# Shaping a nanobody against a DUF3221 domain protein

How does a binder cover exposed aromatic and aliphatic side chains while also satisfying the acids and backbone groups beside them? That is the chemical problem posed by this site on the target, a DUF3221 domain-containing protein from an unclassified Geomicrobium. All structures here are computed, so every effect on binding is a prediction rather than a measurement.

Target sequence: MRILLPLILIIFLAACNDDDLSIFSGNVTEITSANNNFKWVYVEQENEGNEDETTIIFSVPPEMHEEIEVGDDITVYYDEYVGRNDSLPPQQFGVERIEFTGN

Starting nanobody: QVQLVESGGGSVQAGGSLRLSCAASGSISNILSMGWYRQAPGKQRELVAAITDSGYIFYADFVKGRFTISRDNAKNTVYLQMNSLKPEDTAVYYCKAAVILESSDTGYDDYWGQGTQVTVSS

This is the structural model for those sequences.
């Protein structure tokens, strides 16, 4: 439990949850099916400078992936402590929210 | 500085149940998450289930309601109740914990158990 916030505004409550989440922004380059209507969503961050850690594959639950299309620019909010599979690219779990940053 | 000790693996016929346990010990300030991975021969290690310190619970899609993860915070122990086991569940199951050490200023590290074999025969 991290924060107390006034919420009518609150506004901050959702932000409290977001303060604990990792963030990755990029372009959706591929979407493939997974079991139980989950999707693997490939997100590539083109301006990642030093290493080729430019793509993360997110496991996205059904309620979140219906509007995602290849070519979208999105920001993925995820709880990294849930874990990942160390494939290349890595498959990351724990997605809690996706925001569209532009098409 | 942190040890994870798994127990509860073994052999069972399809449809059977097993309960895995994993206890963390050492110089621990906080455990941010605990979870289970599995690795079958010739396959990549894959996440099965995880539970975070906020109480969020994740299950991989292949679990399909058959497994239940739980945690006893007083004992720094995580459990995996595995029901309706299938031959496809045969693997070495590893416990993983994301831990902040009492001596650490740099955030968390992941720690792994030694693995416990689960074998499900048809």
């Amino acid at each position: 439990m991290r924060i107390l916030l006034p919420l009518i505004l609150i506004i901050f409550l959702a932000a409290c949850n977001d303060d604990d989440l990792s963030i990755f922004s990029g372009n959706v380059t591929e979407i493939t099916s997974a079991n139980n209507n989950f999707k693997w969503v490939y997100v590539e961050q083109e301006n990642e400078g030093n290493e080729d850690e430019t793509t993360i594959i997110f496991s996205v639950p059904p309620e979140m992936h219906e509007e995602i299309e290849v070519g979208d620019d999105i920001t993925v909010y995820y709880d990294e402590y849930v874990g990942r599979n160390d494939s290349l690219p890595p498959q990351q779990f724990g997605v809690e929210r996706i925001e569209f940053t532009g098409n | 500085q942190v040890q994870l000790v798994e127990s509860g693996g073994g052999s069972v016929q399809a449809g059977g149940s097993l309960r895995l346990s994993c206890a963390a010990s050492g110089s621990i300030s906080n455990i941010l998450s605990m979870g289970w991975y599995r690795q079958a021969p010739g396959k990549q290690r894959e996440l099965v289930a995880a539970i975070t310190d906020s109480g969020y619970i994740f299950y991989a899609d292949f679990v399909k309601g058959r497994f239940t993860i739980s945690r006893d915070n007083a004992k720094n122990t995580v459990y995996l109740q595995m029901n309706s086991l299938k031959p496809e569940d045969t693997a070495v199951y590893y416990c993983k914990a994301a831990v902040i050490l009492e001596s650490s200023d740099t955030g968390y590290d992941d720690y792994w158990g030694q693995g416990t074999q689960v074998t499900v025969s048809s």

Numbering runs sequentially along each chain, without an antibody scheme, and residues belong to the binder unless identified as the target's. Each design is made from, and compared with, the parent sequence, meaning the best so far.

## The loops around target Tyr81 and Val82

Q: Ser33 rests against target Tyr81 and hydrogen-bonds to its backbone, while Tyr108 touches target Glu80 and Tyr81, hydrogen-bonding to the former. Does Ser33Leu + Tyr108His reduce predicted affinity?

A: Yes, predicted affinity falls, and no reliable bound arrangement emerges. Leucine may crowd the backbone contact, or histidine may cover less surface.

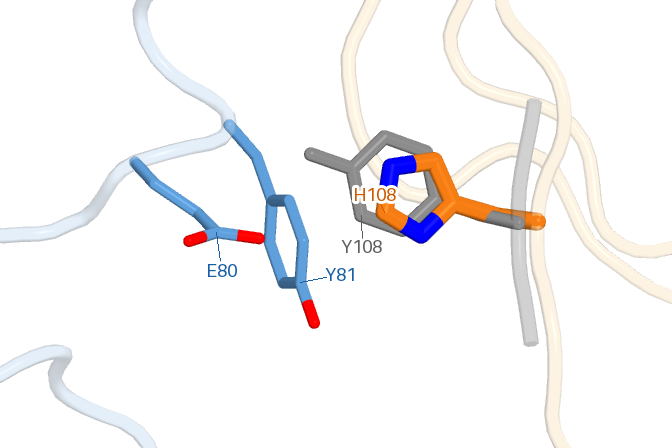
Tyr108His is overlaid on the parent's pose near target Glu80 and Tyr81, with the old side chain gray, the new one orange and target residues blue. Only one of the repeated predictions is pictured each time, with dashes for its possible hydrogen bonds; the text goes by what most predictions agree on, which may be fewer bonds.

Q: Leu32 lies against target Tyr81, and Thr106 has no lasting target contact. Would Leu32Gln + Thr106Asp be a step backward?

A: No, it is a large predicted step forward and becomes the parent sequence. Gln32 still meets target Tyr81, and Asp106 grazes target Glu80. Gln44 leaves target Ser87, and Tyr108 loses its hydrogen bond. Glutamine may suit the polar surroundings, though this pair alone cannot assign credit.

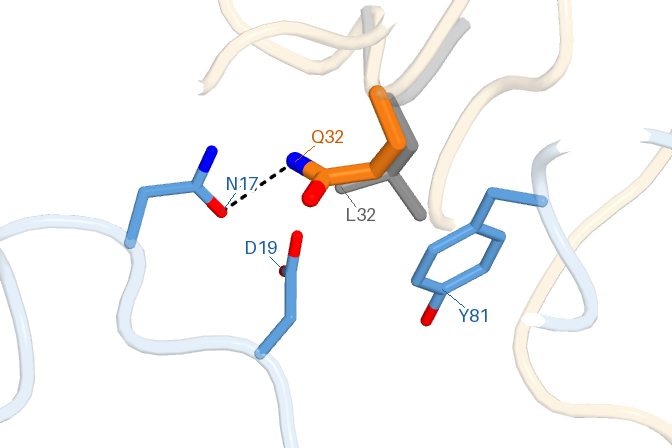
Leu32Gln is shown with target Asn17, Asp19 and Tyr81.

Q: Ser33 holds the backbone of target Tyr81, whereas Ser54 has no regular target partner. Where does Ser33Asn + Ser54Leu land relative to the parent sequence?

A: Far below it in predicted binding, with no dependable placement. Asparagine may fit serine's niche poorly, or Leu54 may leave a greasy group exposed.

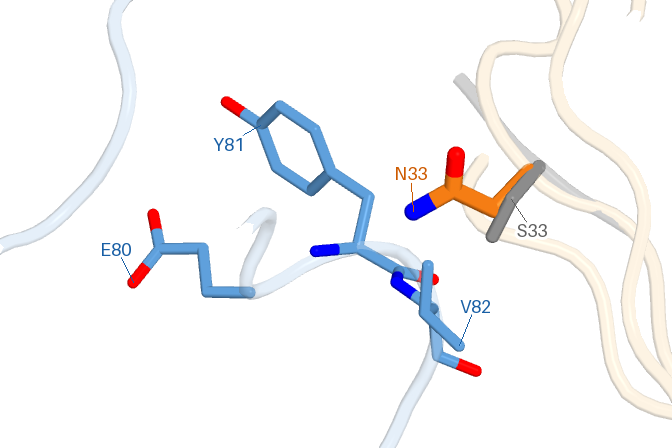
Ser33Asn is overlaid on the parent's pose beside target Glu80, Tyr81 and Val82.

Q: Phe58 covers target Val82 and Phe93, and Tyr108 leans on target Glu80 and Tyr81. Does Phe58Leu + Tyr108Lys weaken modelled binding?

A: Yes, modelled binding drops sharply, and the binder's position becomes uncertain. Losing either ring could remove useful packing.

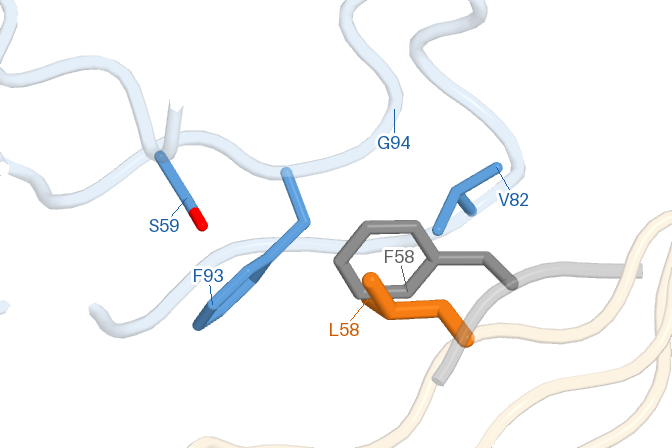
Phe58Leu is shown with target Ser59, Val82, Phe93 and Gly94.

Q: Gln32 sits against target Tyr81. Would Gln32Leu be a setback?

A: Yes, predicted binding worsens, although leucine keeps that contact and Tyr108 regains its hydrogen bond to target Glu80. Because Asp106 stays, this reversal isolates a benefit from glutamine, perhaps because its amide tolerates partial exposure to water.

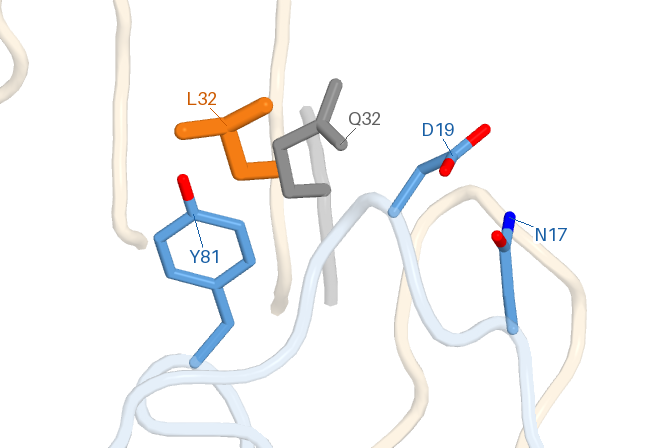
Gln32Leu appears beside target Asn17, Asp19 and Tyr81.

## CDR2 and the patch around target Glu96

Q: Phe58 contacts target Val82 and Phe93. Where does Phe58Tyr stand against the parent sequence?

A: Above it in predicted binding, so it is carried forward. Tyr58 covers target Val82 and Gly94 and hydrogen-bonds to target Glu96. The binder's Lys96 gains hydrogen bonds to the backbone of target Tyr81 and Val82, while Tyr56 leaves target Val82. The added hydroxyl probably supplies a polar anchor while the ring continues to pack.

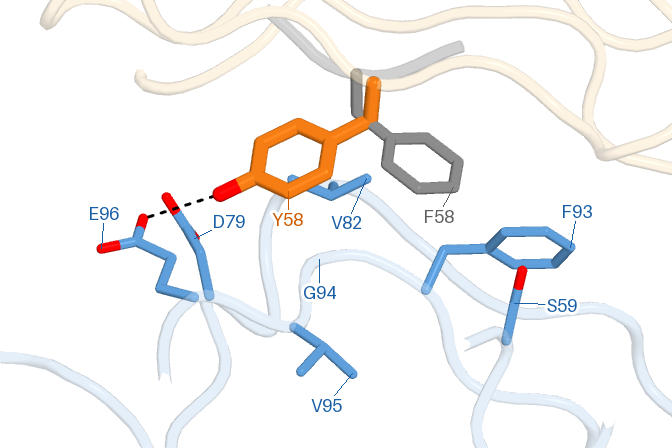
Phe58Tyr is shown among target Val82, Phe93, Gly94 and Glu96.

Q: Asp53 brushes target Cys16, and Tyr58 engages target Val82, Gly94 and Glu96. Does Asp53Asn + Tyr58Asp lower expected affinity?

A: No, expected affinity is about unchanged, and the parent sequence stays. Asn53 has no steady target partner. Asp58 touches target Val82 and hydrogen-bonds to the backbone of target Gly94, while Tyr56 returns to target Val82. These contacts may compensate for the missing ring.

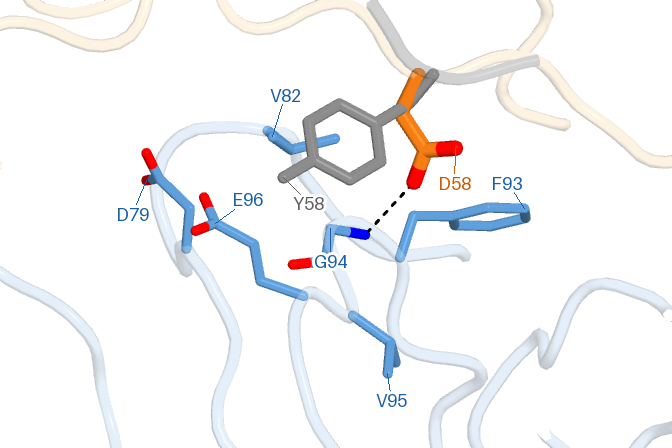
Tyr58Asp is shown among target Val82, Phe93, Gly94 and Glu96.

## The contact face and its rim

Q: Asn30, in CDR1, makes no persistent target contact. Would Asn30Lys be a step backward?

A: Yes, predicted binding worsens greatly. Lys30 finds no partner either, but Leu47 loses target Val82 and Gly83, and Asp61 loses a hydrogen bond to target Asn35. This suggests that a loop replacement can disturb how the framework sits.

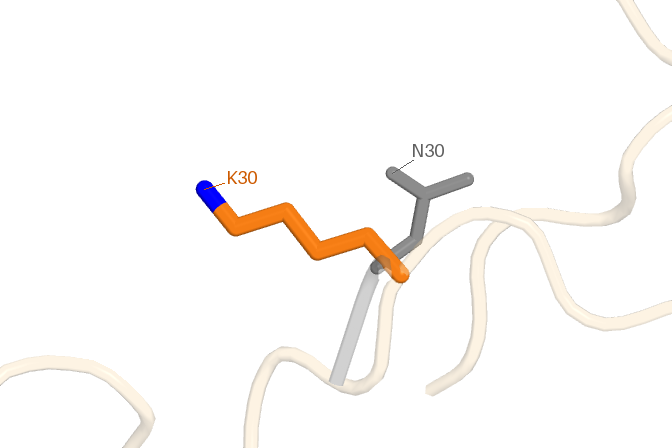
Asn30Lys is shown with no target residue close enough to draw.

Q: Ser33 touches target Tyr81 and bonds to its backbone, while Tyr56 skims target Glu96. Where does Ser33Thr + Tyr56Phe land?

A: Far below the parent sequence in the predictions. Thr33 keeps serine's contacts and adds target Val82, Phe56 rests on target Glu96, and Leu47 loses target Gly83. The extra methyl may shift the fit, or the nonpolar ring may shield the acid from water.

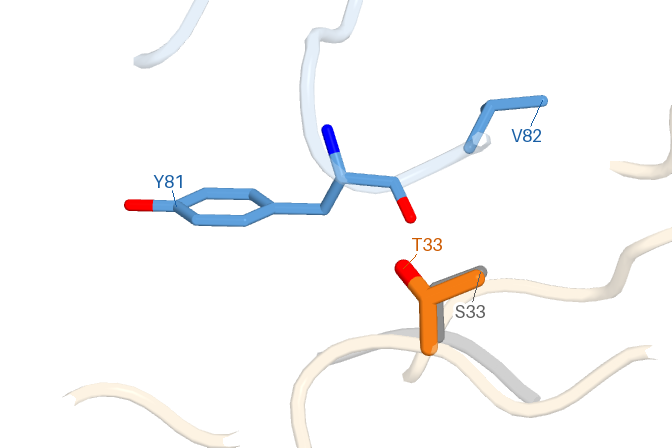
Ser33Thr appears beside target Tyr81 and Val82.

Q: Val99, in CDR3, has no sustained contact with the target. Does Val99Ile reduce computed affinity?

A: Yes, computed affinity falls steeply. Ile99 also lacks target contacts, but Tyr58 trades target Gly94 and its bond to target Glu96 for target Phe93, and Lys96 loses its bond to target Val82. Tyr56 gains target Val82 and Gly94. The added bulk may reshape the binding face at the expense of hydrogen bonds.

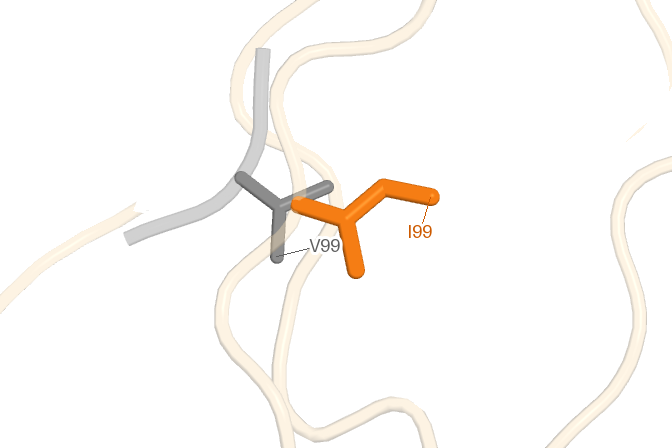
Val99Ile is shown with no target residue within drawing distance.

Q: Tyr56 only grazes target Glu96, as Ile100 does target Tyr81. Would Tyr56Met + Ile100Val set the binder back?

A: No, it is a predicted advance and becomes the parent sequence. Met56 makes no stable target contact, while Val100 settles against target Tyr81. The smaller side chain may seat that ring better, but either replacement could be responsible.

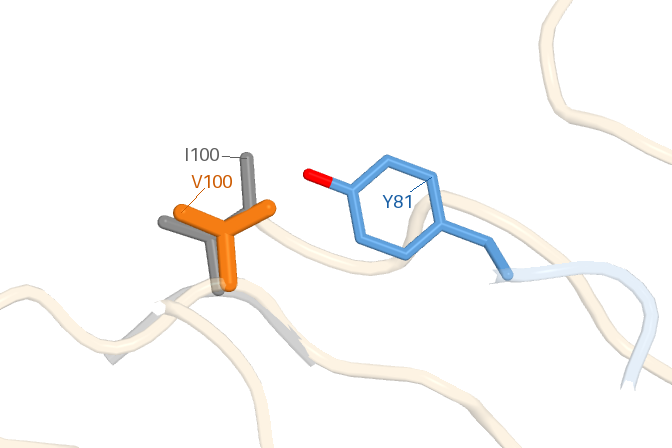
Ile100Val is shown with target Tyr81.

Q: Ala50, in CDR2, touches target Val82. Where does Ala50Gly fall relative to the parent sequence?

A: Far below it in predicted binding, with no convincing complex. Glycine removes a methyl group and frees the backbone, probably leaving a gap against the target's valine or loosening the local structure.

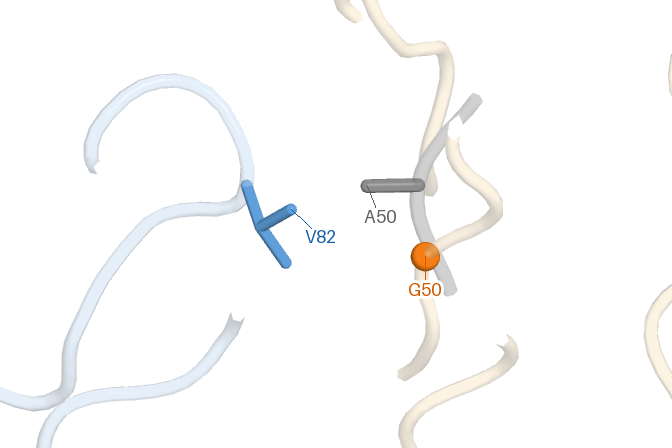
Ala50Gly is shown with target Val82.

Q: Val100 rests against target Tyr81. Does Val100Leu cost any predicted affinity?

A: No, the prediction is about level, and valine stays. Leucine meets the same ring, suggesting some latitude in aliphatic shape here.

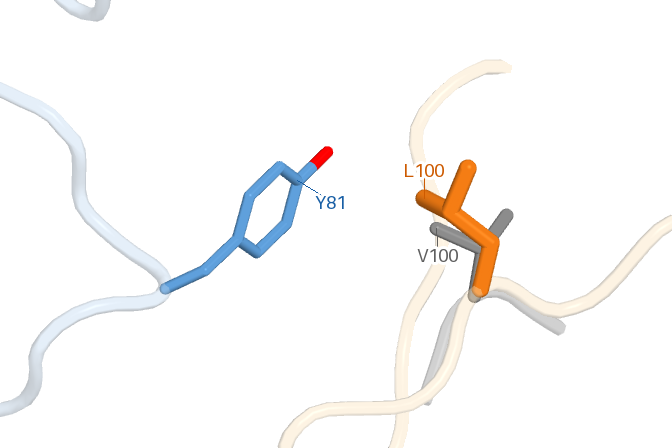
Val100Leu appears beside target Tyr81.

## The surroundings of target Tyr81 and the CDR2 edge

Q: Gln32 and Tyr108 both touch target Tyr81, and Tyr108 also meets target Glu80. Would Gln32Tyr + Tyr108Phe be a step backward?

A: Yes, modelled binding is much worse, and no trustworthy pose results. A ring at position 32 may crowd the target's tyrosine, though this pair cannot exclude a cost from the lost hydroxyl at 108.

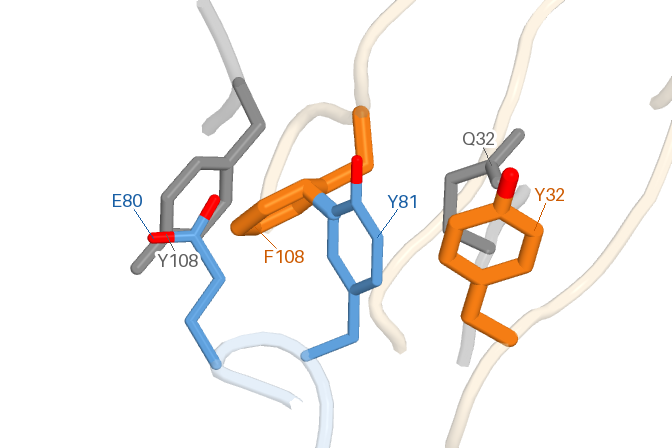
Gln32Tyr + Tyr108Phe is shown with target Glu80 and Tyr81.

Q: Gln32 and the CDR3 residue Ala98 both lie against target Tyr81. Where does Gln32Glu + Ala98Val land?

A: Far below the parent sequence in expected binding. Both new residues still touch that ring, but Leu47 loses target Val82 and Gly83, and Asp61 loses a hydrogen bond to target Asn35. Negative charge near an acidic surface, or valine's bulk, may displace the binder.

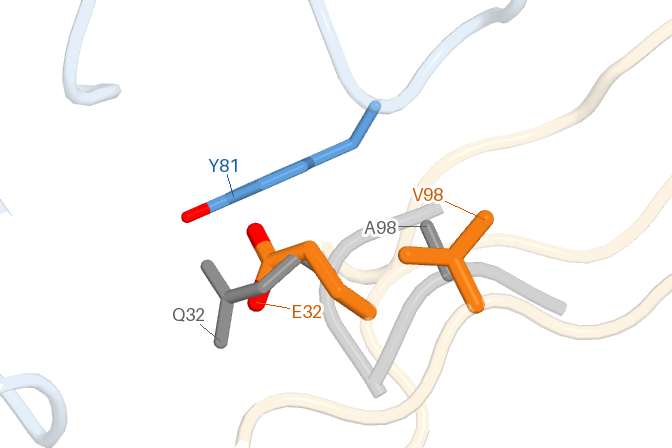
Gln32Glu + Ala98Val is shown with target Tyr81.

Q: Tyr58 engages target Val82, Gly94 and Glu96, while Lys96 bonds to the backbone of target Tyr81 and Val82. Does Tyr58His + Lys96Trp reduce predicted affinity?

A: Yes, the predicted loss is large, and the complex is poorly defined. Bulky tryptophan probably cannot reproduce lysine's backbone bonds, and histidine may lack tyrosine's reach.

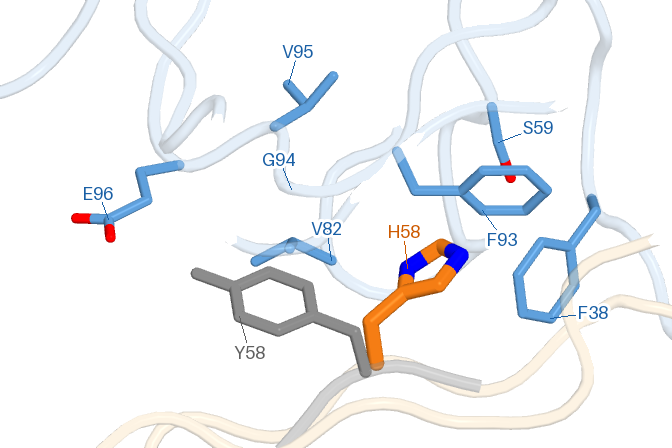
Tyr58His is overlaid on the parent's pose near target Val82, Phe93, Gly94 and Glu96.

Q: Ser54 has no consistent target contact. Would Ser54Gly be a setback?

A: No, the prediction is more like standing still, and serine stays. Gly54 also makes no lasting contact, so the serine side chain probably contributes little.

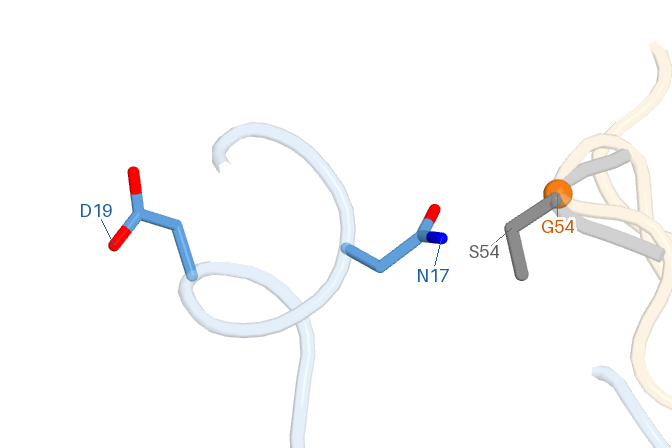
Ser54Gly is shown with target Asn17 and Asp19.

Q: Gln32 meets target Tyr81, and Asp106 lightly brushes target Glu80. Where does Gln32Phe + Asp106Lys stand against the parent sequence?

A: Far below it in predicted binding, without a reliable placement. Lysine might seem suited to a nearby acid, but it could disturb CDR3, and a ring at 32 may again cause crowding.

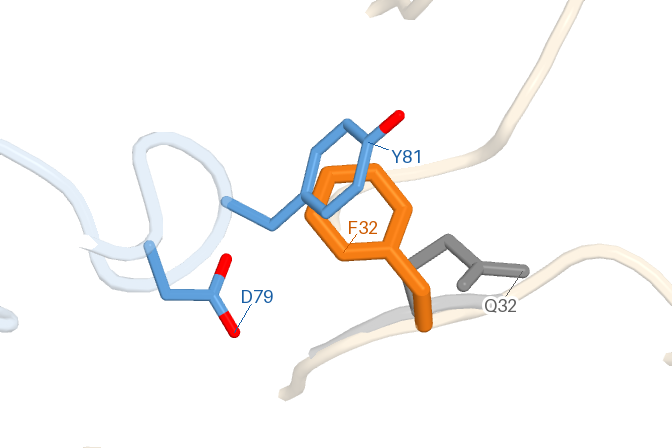
Gln32Phe is overlaid on the parent's pose beside target Asp79 and Tyr81.

Q: Asp53 now has no steady target partner, and Tyr108 lies against target Glu80 and Tyr81. Does Asp53Thr + Tyr108Phe lower computed affinity?

A: No, computed affinity is much the same, and the parent sequence stays. Thr53 remains unengaged, and Phe108 preserves the packing. The hydroxyl therefore seems dispensable, making Gln32Tyr the likelier cause of the loss with Gln32Tyr + Tyr108Phe.

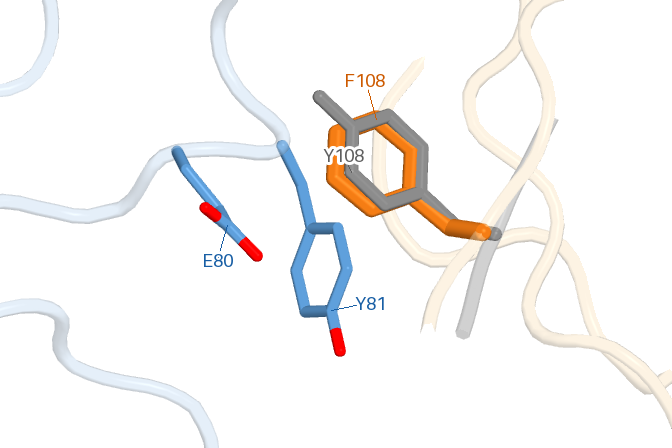
Tyr108Phe appears beside target Glu80 and Tyr81.

## The whole interface

The best design carries Leu32Gln + Tyr56Met + Phe58Tyr + Ile100Val + Thr106Asp. Its interface is modelled with confidence, and it is predicted to bind far better than the starting nanobody.

Its sequence: QVQLVESGGGSVQAGGSLRLSCAASGSISNIQSMGWYRQAPGKQRELVAAITDSGMIYYADFVKGRFTISRDNAKNTVYLQMNSLKPEDTAVYYCKAAVVLESSDDGYDDYWGQGTQVTVSS

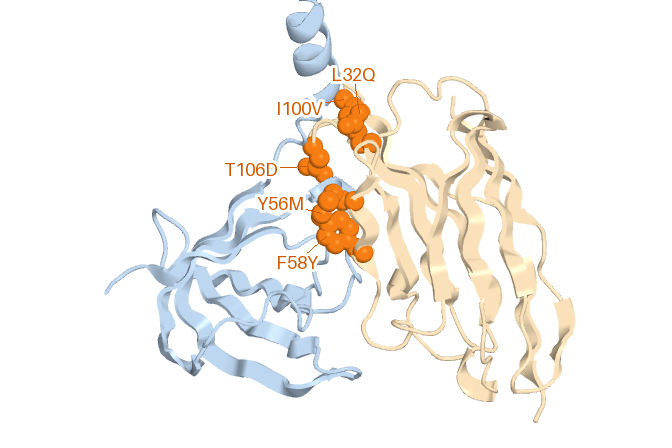
The whole complex shows the target in pale blue and the binder in pale orange, with side chains that differ from the start as orange spheres.

The predictions favor a close fit around target Tyr81 and Val82. Gln32, Ser33, Ala98, Val100 and Tyr108 surround the target's tyrosine, while Leu47, Ala50 and Tyr58 cover its valine. Favored choices are a neutral amide at 32, small side chains at 33 and 98, alanine's methyl at 50, valine or leucine at 100, and tyrosine or phenylalanine at 108.

Hydrogen bonds complete the modelled fit. Ser33, Tyr37 and Lys96 bond to the target's backbone, and position 58 appears to benefit from a polar group that reaches a partner, as tyrosine and aspartate do. In the framework, Asp61 bonds to target Asn35 and Asn36, and Lys64 forms a salt bridge with target Glu63, although neither is tested by replacement.

The predictions argue against Ala50Gly and a return to leucine at 32. They also disfavor Asn30Lys and Val99Ile, so a position without target contacts is not necessarily free to change. With less certainty, because the evidence comes from paired replacements, they discourage rings or negative charge at 32, extra bulk at 33 or 98, and tryptophan in place of Lys96.